# Fitting a minibinder to a bacterial acetyltransferase

A tyrosine, with its broad ring and hydrogen-bonding tip, sits at one end of a strand in the [ribosomal protein bS18]-alanine N-acetyltransferase from Burkholderiales. The surface around it was the target for an 82-residue helical minibinder.

Target sequence: MSLSSVQAELLLQPMQTADVEAVLGIEQRVYEFPWTRGNFIDSLAAGYAAQVLRAEDGQLLGYFLAMEGVGELHLLNITVAPEFQGQGHARRMLDALQAQARRLACEQIWLEVRQSNARARAIYLRYGFTEVGQRRAYYPAAQGQREDAVLMSLRLDAAAHGEGAA

Starting binder: MRTEAEKREYYAKREEALSRILSNPEVTGPFRLHAQIRITQIYAVVGKPEKHREAAEQLVELLREDGLDEEADEIEELLAAN

The predicted pose of the binder on its target:
């Protein structure tokens, strides 16, 4: 195991239409109310920042999609395939998202997450997001019910990027 | 950094795609709301005030359908101030 320092390279690559079937396969296993194929295709057409995380052998490990706003990025979907969870892949994708946000001089990254999704909320809190609000009845739920969203934000200090040129 | 021509092309492509998304009645829920938010922002940035007002009014309707009345009120107040 010590020689696994010649480790499989993990590749974050732009999501393309050809990736969508594999992405959808994971999406449908992870979520009770998954995004549709059309949602993924429409996101690519809208120019959202969409990436896939693959192992060197091509295995799809996870993906994320974010919408660019004015001075911010909105993380719309971040997903790690169940069999690869707990291995730091969400952090790798959040690091890439943060790097992109800083390149765009964004002030923050936003997300919504189901109130009941304790695992995701814990990941975001540990990463540095804070809970900043709530949107009542935002998500569909079983039996025609609705579920609240927790709104979370990661503030990006301008000092790390705005002071570099001075 | 984008030149002015590159900025115009960038926003024009997103506007077109977002308009197609929003013209589809099967697109609903948070996905539709995010698209409406984005197109409203684009119209403000590119300086199309009539389209911006129309998009913001549609955003208010979506927010009210989702029970996000405080957010809808804020947008209506901004529209009334202009």
């Amino acid at each position: 195991m010590s020689l696994s320092s010649v480790q499989a390279e993990l590749l974050l690559q732009p999501m393309q239409t050809a990736d969508v079937e594999a992405v959808l396969g994971i999406e449908q296993r992870v979520y009770e109310f998954p995004w549709t194929r059309g949602n993924f295709i429409d996101s690519l057409a809208a120019g959202y920042a969409a990436q896939v995380l693959r192992a060197e052998d091509g295995q799809l490990l996870g993906y994320f999609l974010a919408m660019e706003g004015v001075g911010e990025l909105h993380l719309l979907n971040i997903t790690v395939a169940p069999e690869f969870q707990g291995q730091g892949h969400a952090r790798r994708m959040l690091d890439a998202l943060q790097a992109q946000a800083r390149r765009l001089a964004c002030e923050q990254i936003w997300l919504e997450v189901r109130q009941s999704n304790a695992r995701a909320r814990a990941i975001y809190l540990r990463y540095g997001f804070t809970e900043v609000g709530q949107r009542r009845a935002y998500y569909p739920a079983a039996q025609g019910q609705r579920e609240d969203a927790v709104l979370m934000s990661l503030r990006l200090d301008a000092a790390a990027h705005g002071e570099g040129a001075a | 950094m984008r030149t002015e021509a590159e900025k115009r092309e960038y926003y024009a492509k997103r506007e077109e795609a977002l308009s197609r998304i929003l013209s589809n009645p099967e697109v609903t829920g948070p996905f539709r709301l995010h698209a409406q938010i984005r197109i409203t922002q684009i119209y403000a940035v590119v300086g199309k005030p009539e389209k911006h007002r129309e998009a913001a009014e549609q955003l208010v309707e979506l927010l009210r359908e989702d029970g996000l009345d405080e957010e809808a009120d804020e947008i209506e107040e901004l529209l009334a101030a202009n």

All structures and binding effects here were computed, not measured. In each trial, a script made substitutions in the best binder so far, called the template, and the variant was compared with it.

## 1. F31K + D66E

F31K + D66E was predicted to bind far worse, and no reliable complex emerged. The binder's Phe31 had rested against target Trp35, Asn39 and Asp42, while its Asp66 only grazed the target. A flexible, charged lysine may have been a poor replacement for the ring.

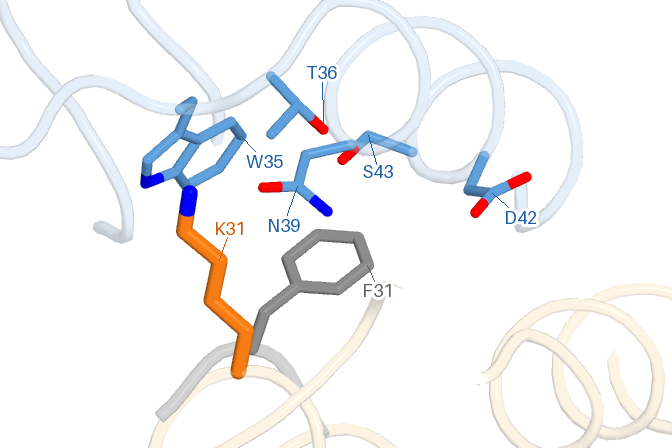
F31K overlaid on the earlier pose near target Trp35, Asn39 and Asp42, with the old side chain gray, the new one orange and target residues blue. These views use one predicted model apiece and draw its polar contacts as dashes; the text goes by what most predictions agree on, which may be fewer bonds.

## 2. R14H + I21W

With R14H + I21W, predicted affinity fell sharply. In the template's first helix, Arg14 had lain against target Gly47 and Ile21 against target Asp42. Tryptophan may have been too bulky there, but the variant had no dependable pose to inspect.

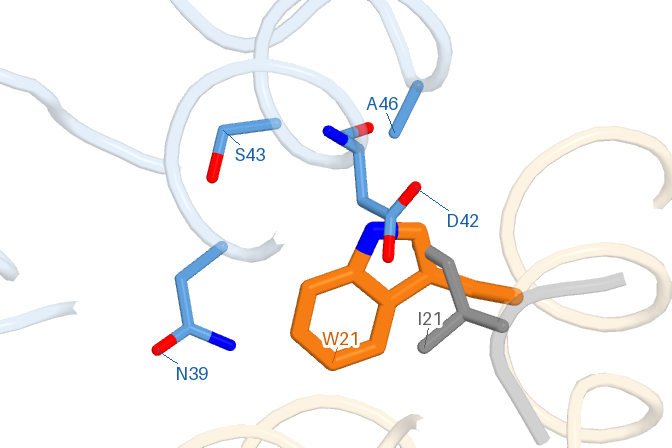
I21W beside target Asn39, Asp42, Ser43 and Ala46.

## 3. Y10A + P30K

Y10A + P30K was predicted to impair binding severely, leaving the pose uncertain. Alanine could not supply the hydrogen bond from binder Tyr10 to target Glu68. Lysine put a charge where binder Pro30 had met the rings of target Tyr138 and Tyr139. Either could have been costly.

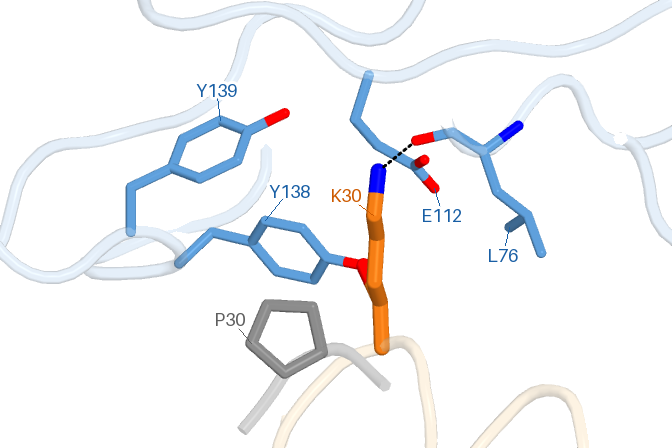
P30K near target Tyr138 and Tyr139.

## 4. P30L + L33I

P30L + L33I was predicted to bind far more tightly and became the template. In the binder's second helix, Leu30 retained proline's contacts with target Tyr138 and Tyr139, whereas Ile33 gave up its predecessor's contact with Tyr138. Binder Glu71 replaced Leu68 against target Arg135, and binder His34 lost a hydrogen bond to target Glu112. Leucine's larger nonpolar side chain may have covered the tyrosines better, though the two substitutions were not tested separately.

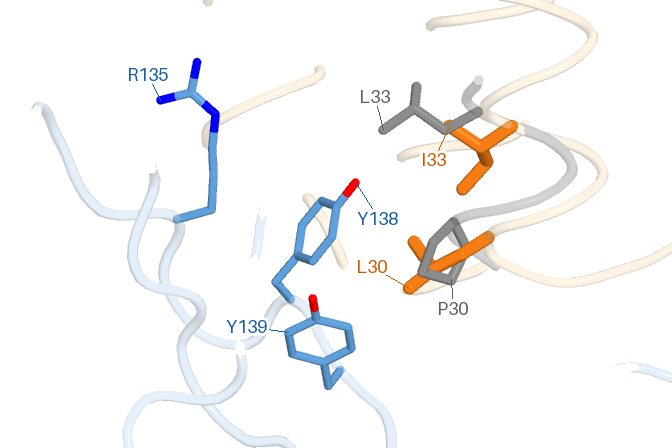
P30L + L33I with target Arg135, Tyr138 and Tyr139.

## 5. L30P + L68T

Predicted affinity decreased with L30P + L68T. Binder Pro30 still touched both tyrosines, but the loop residue at 68 left target Tyr138 for Arg135 and a hydrogen bond to the Arg136 backbone. Binder His34 regained target Glu112 while losing His74, and binder Asp66 formed a salt bridge with target Arg146. These polar gains apparently did not repay the loss of two leucines around Tyr138.

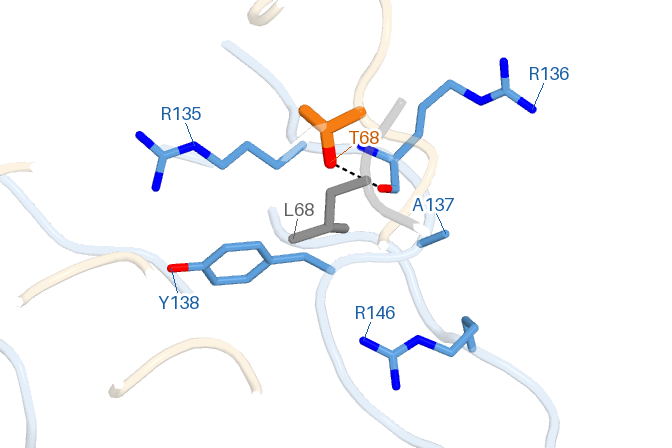
L68T among target Arg135, Arg136 and Tyr138.

## 6. R38Q + Q41H

R38Q + Q41H was predicted to bind much more weakly. Like arginine, binder Gln38 touched target Met67 and hydrogen-bonded to the Glu68 backbone, but it no longer lay against that glutamate. Binder position 41 remained marginal. Removing a long, positive side chain beside an acidic residue was a plausible cause.

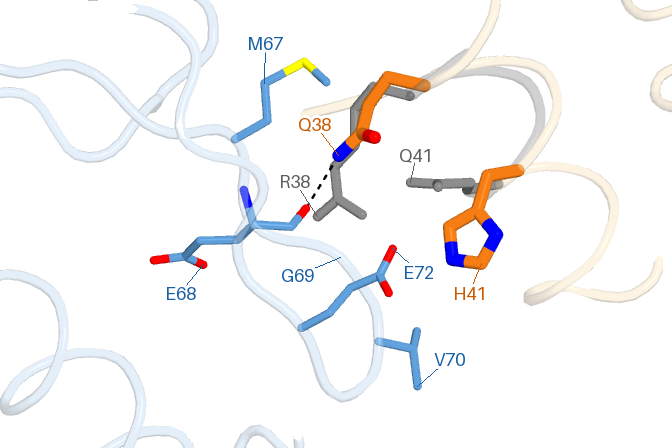
R38Q + Q41H facing target Met67, Glu68 and Val70.

## 7. A17R + L68P

A17R + L68P caused a large drop in predicted affinity. Binder Arg17 still met target Ala46, and binder Pro68 kept target Tyr138 while adding Ala137. The contacts did not explain the drop, although arginine may have crowded the helix and proline may have constrained the loop.

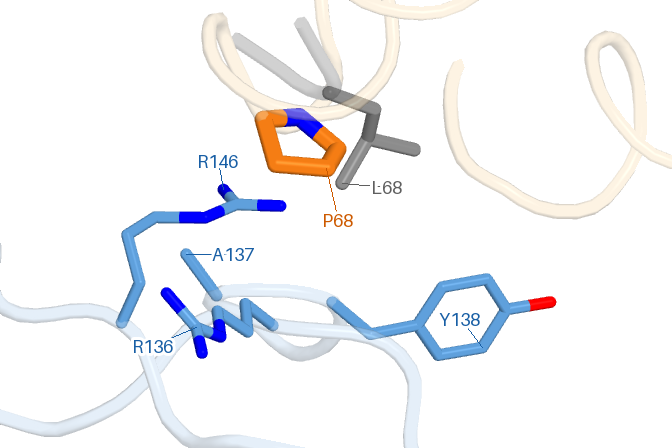
L68P next to target Ala137 and Tyr138.

## 8. R14E + E74T

The R14E + E74T variant was predicted to bind far worse and could not be placed reliably. Binder Arg14 had only brushed target Ala46 and Gly47, and binder Glu74 had no lasting contact. Such slight contacts explained little, but reversing the charge at 14 may have been unfavorable near the target's acidic residues.

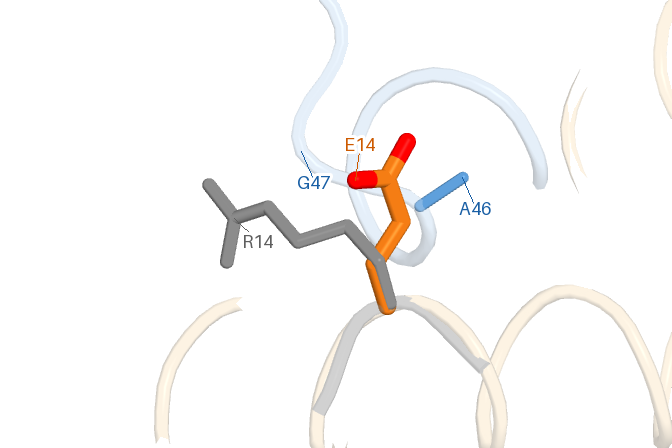
R14E superimposed on the earlier pose, near target Ala46 and Gly47.

## 9. A17L + E70P

A17L + E70P was predicted to impair binding greatly, with no trustworthy pose. Binder Ala17 had sat against target Ala46, perhaps too closely to admit leucine or, earlier, arginine. Binder Glu70 had hardly reached target Arg136, but proline could have disturbed the fourth helix.

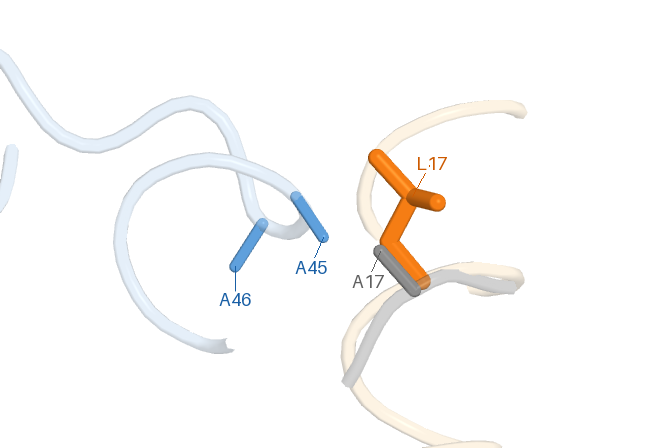
A17L opposite target Ala45 and Ala46.

## 10. F31I + A35S

Predicted affinity plunged with F31I + A35S, and the binder's placement was unresolved. Isoleucine kept position 31 nonpolar but lacked the flat face that had met target Trp35, suggesting that shape mattered. Serine also added polarity where binder Ala35 had skimmed target Tyr48.

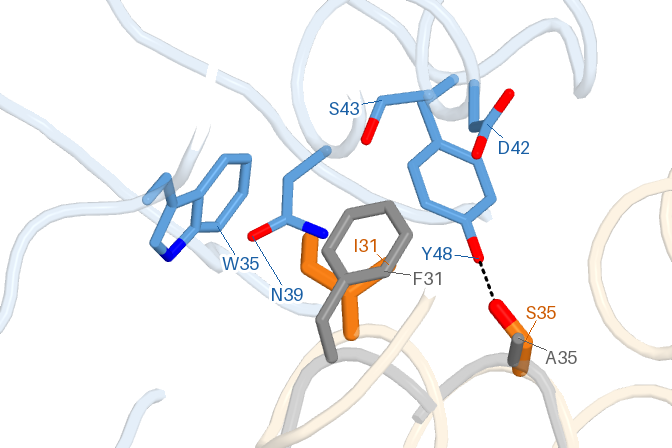
F31I + A35S near target Trp35, Asn39, Asp42 and Tyr48.

## 11. T28S + H34Y

T28S + H34Y left predicted affinity essentially unchanged, so the template stayed. Binder loop position 28 made no sustained contact with either side chain. Binder Tyr34 reproduced histidine's packing against target Met67, His74 and Leu76, and its hydrogen bond to Tyr138. Either polar ring seemed to suit this spot.

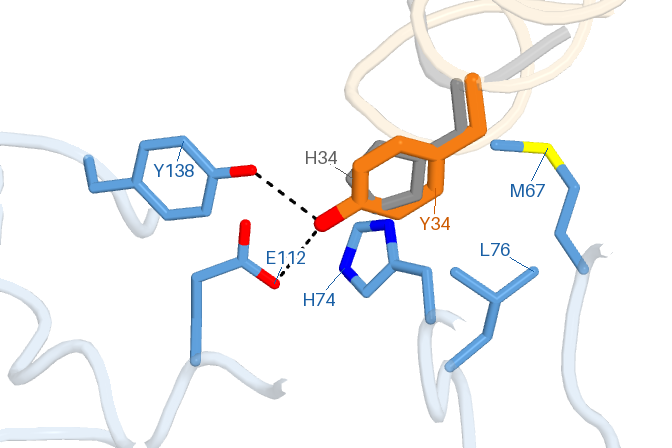
H34Y with target Met67, His74, Leu76 and Tyr138.

## 12. Y10H + L30P

Y10H + L30P was predicted to bind far more weakly and yielded no credible complex. The shorter histidine may have failed to reach target Glu68 as binder Tyr10 had, while proline offered less nonpolar surface to target Tyr138 and Tyr139.

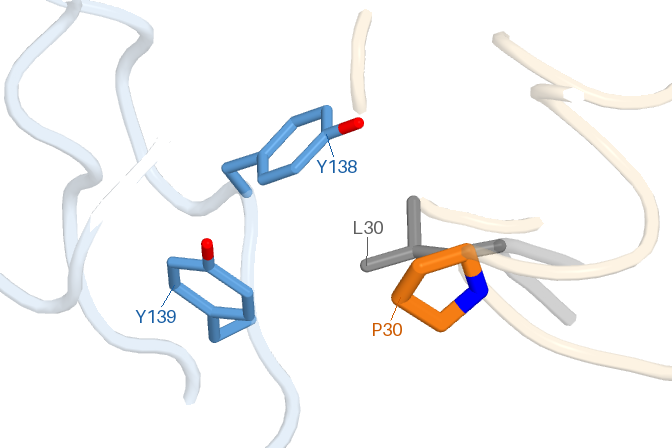
L30P beside target Tyr138 and Tyr139.

## 13. I21Y + D66W

For I21Y + D66W, predicted affinity decreased steeply. Binder Tyr21 reached beyond target Asp42 to Ala46 and Tyr48, and binder Trp66 engaged target Tyr138, Pro140 and Arg146. New salt bridges also formed. However, the binder's Leu18, Phe31 and His34 lost target Ala46, Asp42 and Met67, respectively. The large rings may have made new contacts by displacing better-fitting ones.

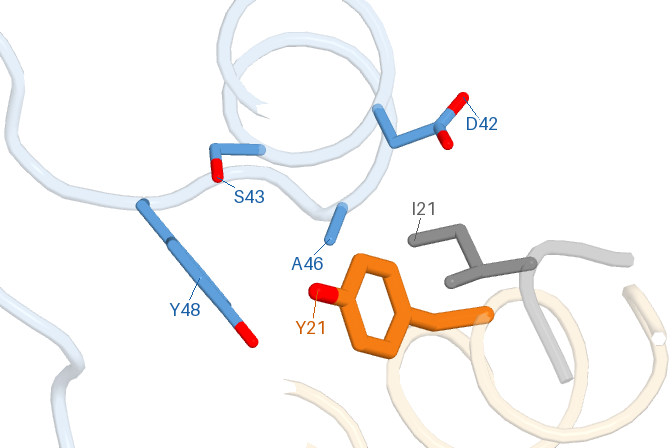
I21Y against target Asp42, Ala46 and Tyr48.

## 14. F31Y + E71I

F31Y + E71I was predicted to bind about as well as the template and was not kept. Binder Tyr31 preserved the ring's contacts and added hydrogen bonds to target Asn39 and Ser43. Binder Ile71 still touched target Arg135 but traded the salt bridge for contact with Tyr138. The effects may have been small or may have cancelled. Unlike lysine and isoleucine, an aromatic replacement at 31 appeared to be tolerated.

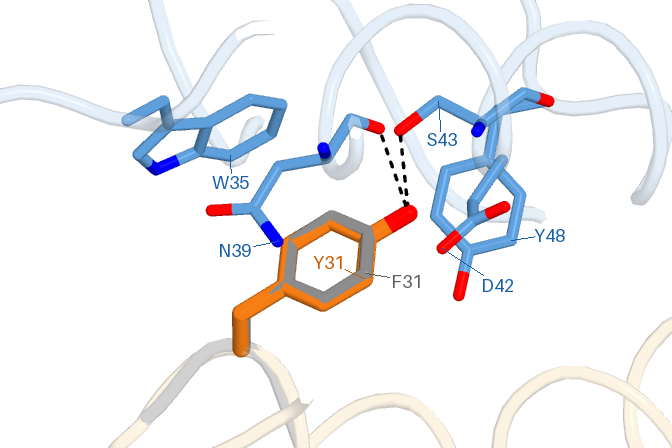
F31Y with target Trp35, Asn39, Asp42 and Ser43.

## 15. Q41R + L68A

Q41R + L68A was predicted to bind much worse, with no convincing pose. Binder Gln41 had been at the fringe of target Glu68, Gly69 and Val70, and binder Leu68 had leaned on target Tyr138. Alanine probably provided less cover for that ring, though the longer arginine could also have interfered.

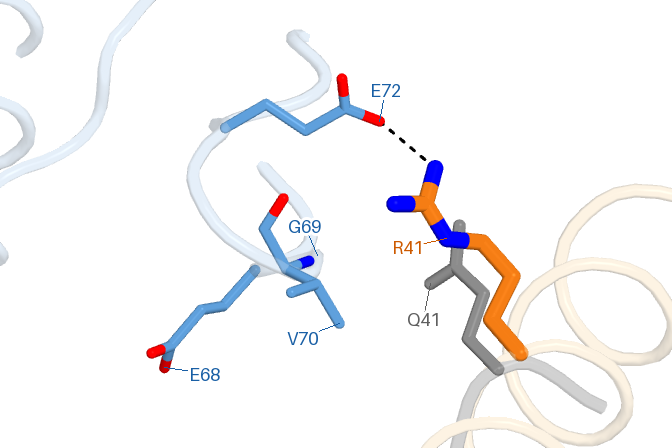
Q41R near target Glu68, Gly69 and Val70.

## 16. V27H + A35M

V27H + A35M was predicted to improve binding and became the template. Binder Val27, in a loop, had scarcely reached target Asp42. Histidine settled against target Gly38 and Asp42 and hydrogen-bonded to Asn39 and Asp42. Binder Met35 extended to target Asp42 and Tyr48, while binder Phe31 lost Asp42. A hydrogen-bonding ring and a flexible nonpolar chain seemed to fill underused space, though their separate contributions were unknown.

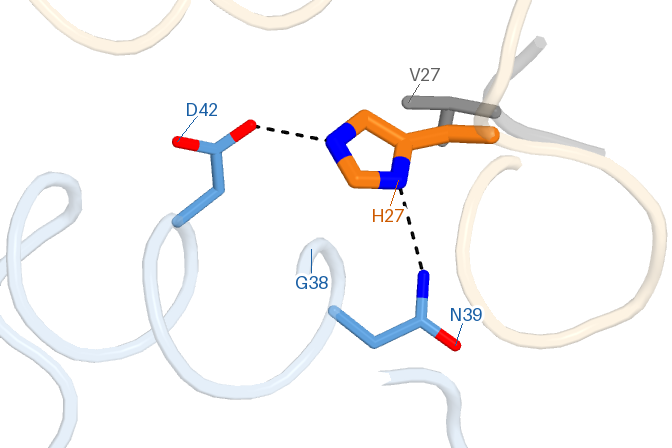
V27H beside target Gly38, Asn39 and Asp42.

## 17. N24K + L30P

N24K + L30P lowered predicted affinity. Binder Lys24 came only faintly into contact with target Asp42, where asparagine had made no steady contact. Binder Pro30 held target Tyr138 but lost Tyr139, and binder Leu18 lost target Ala46. As in the other returns to proline, reduced coverage of the tyrosines was a reasonable explanation.

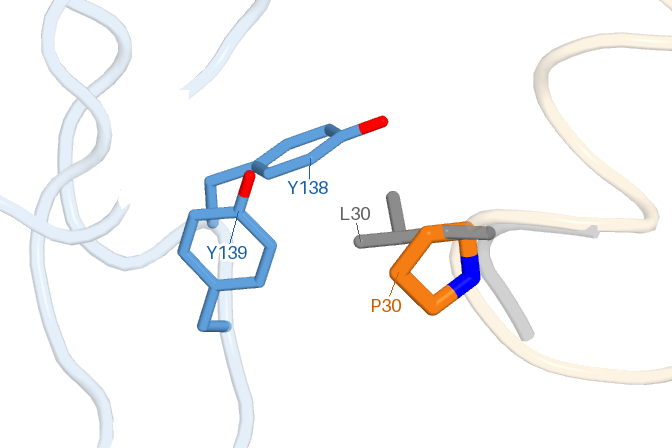
L30P facing target Tyr138 and Tyr139.

## What the target wants from a binder

The best design came from trial 16 and carried V27H + P30L + L33I + A35M. It was predicted to bind far better than the start, with a confidently modelled interface.

Final binder: MRTEAEKREYYAKREEALSRILSNPEHTGLFRIHMQIRITQIYAVVGKPEKHREAAEQLVELLREDGLDEEADEIEELLAAN

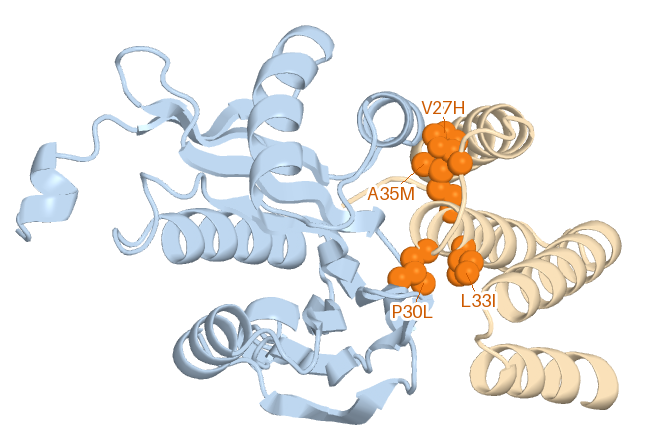
The final complex, with the target pale blue, the binder pale orange and side chains that differ from the start as orange spheres.

Substitutions always came in pairs, so preferences at single positions are inferences. The predictions favor nonpolar cover for the target's tyrosines: binder Leu30 against Tyr138 and Tyr139, accompanied by Ile33, and binder Leu68 against Tyr138. They favor phenylalanine or tyrosine at binder position 31 against target Trp35, and histidine or tyrosine at 34 against target Met67, His74 and Leu76.

Along the target helix bearing Asn39 and Asp42, they favor binder His27 for hydrogen bonds, paired with Met35 reaching toward target Tyr48. At target Glu68, they favor keeping the binder's hydrogen-bonding Tyr10 and positively charged Arg38, with Arg14 retained near target Gly47.

The predictions argue against enlarging binder Ala17, placing big rings at 21, putting proline or lysine at 30, removing the ring at 31, or shortening Leu68. Extra contacts were no guarantee of tighter predicted binding, especially when established packing was lost to make them.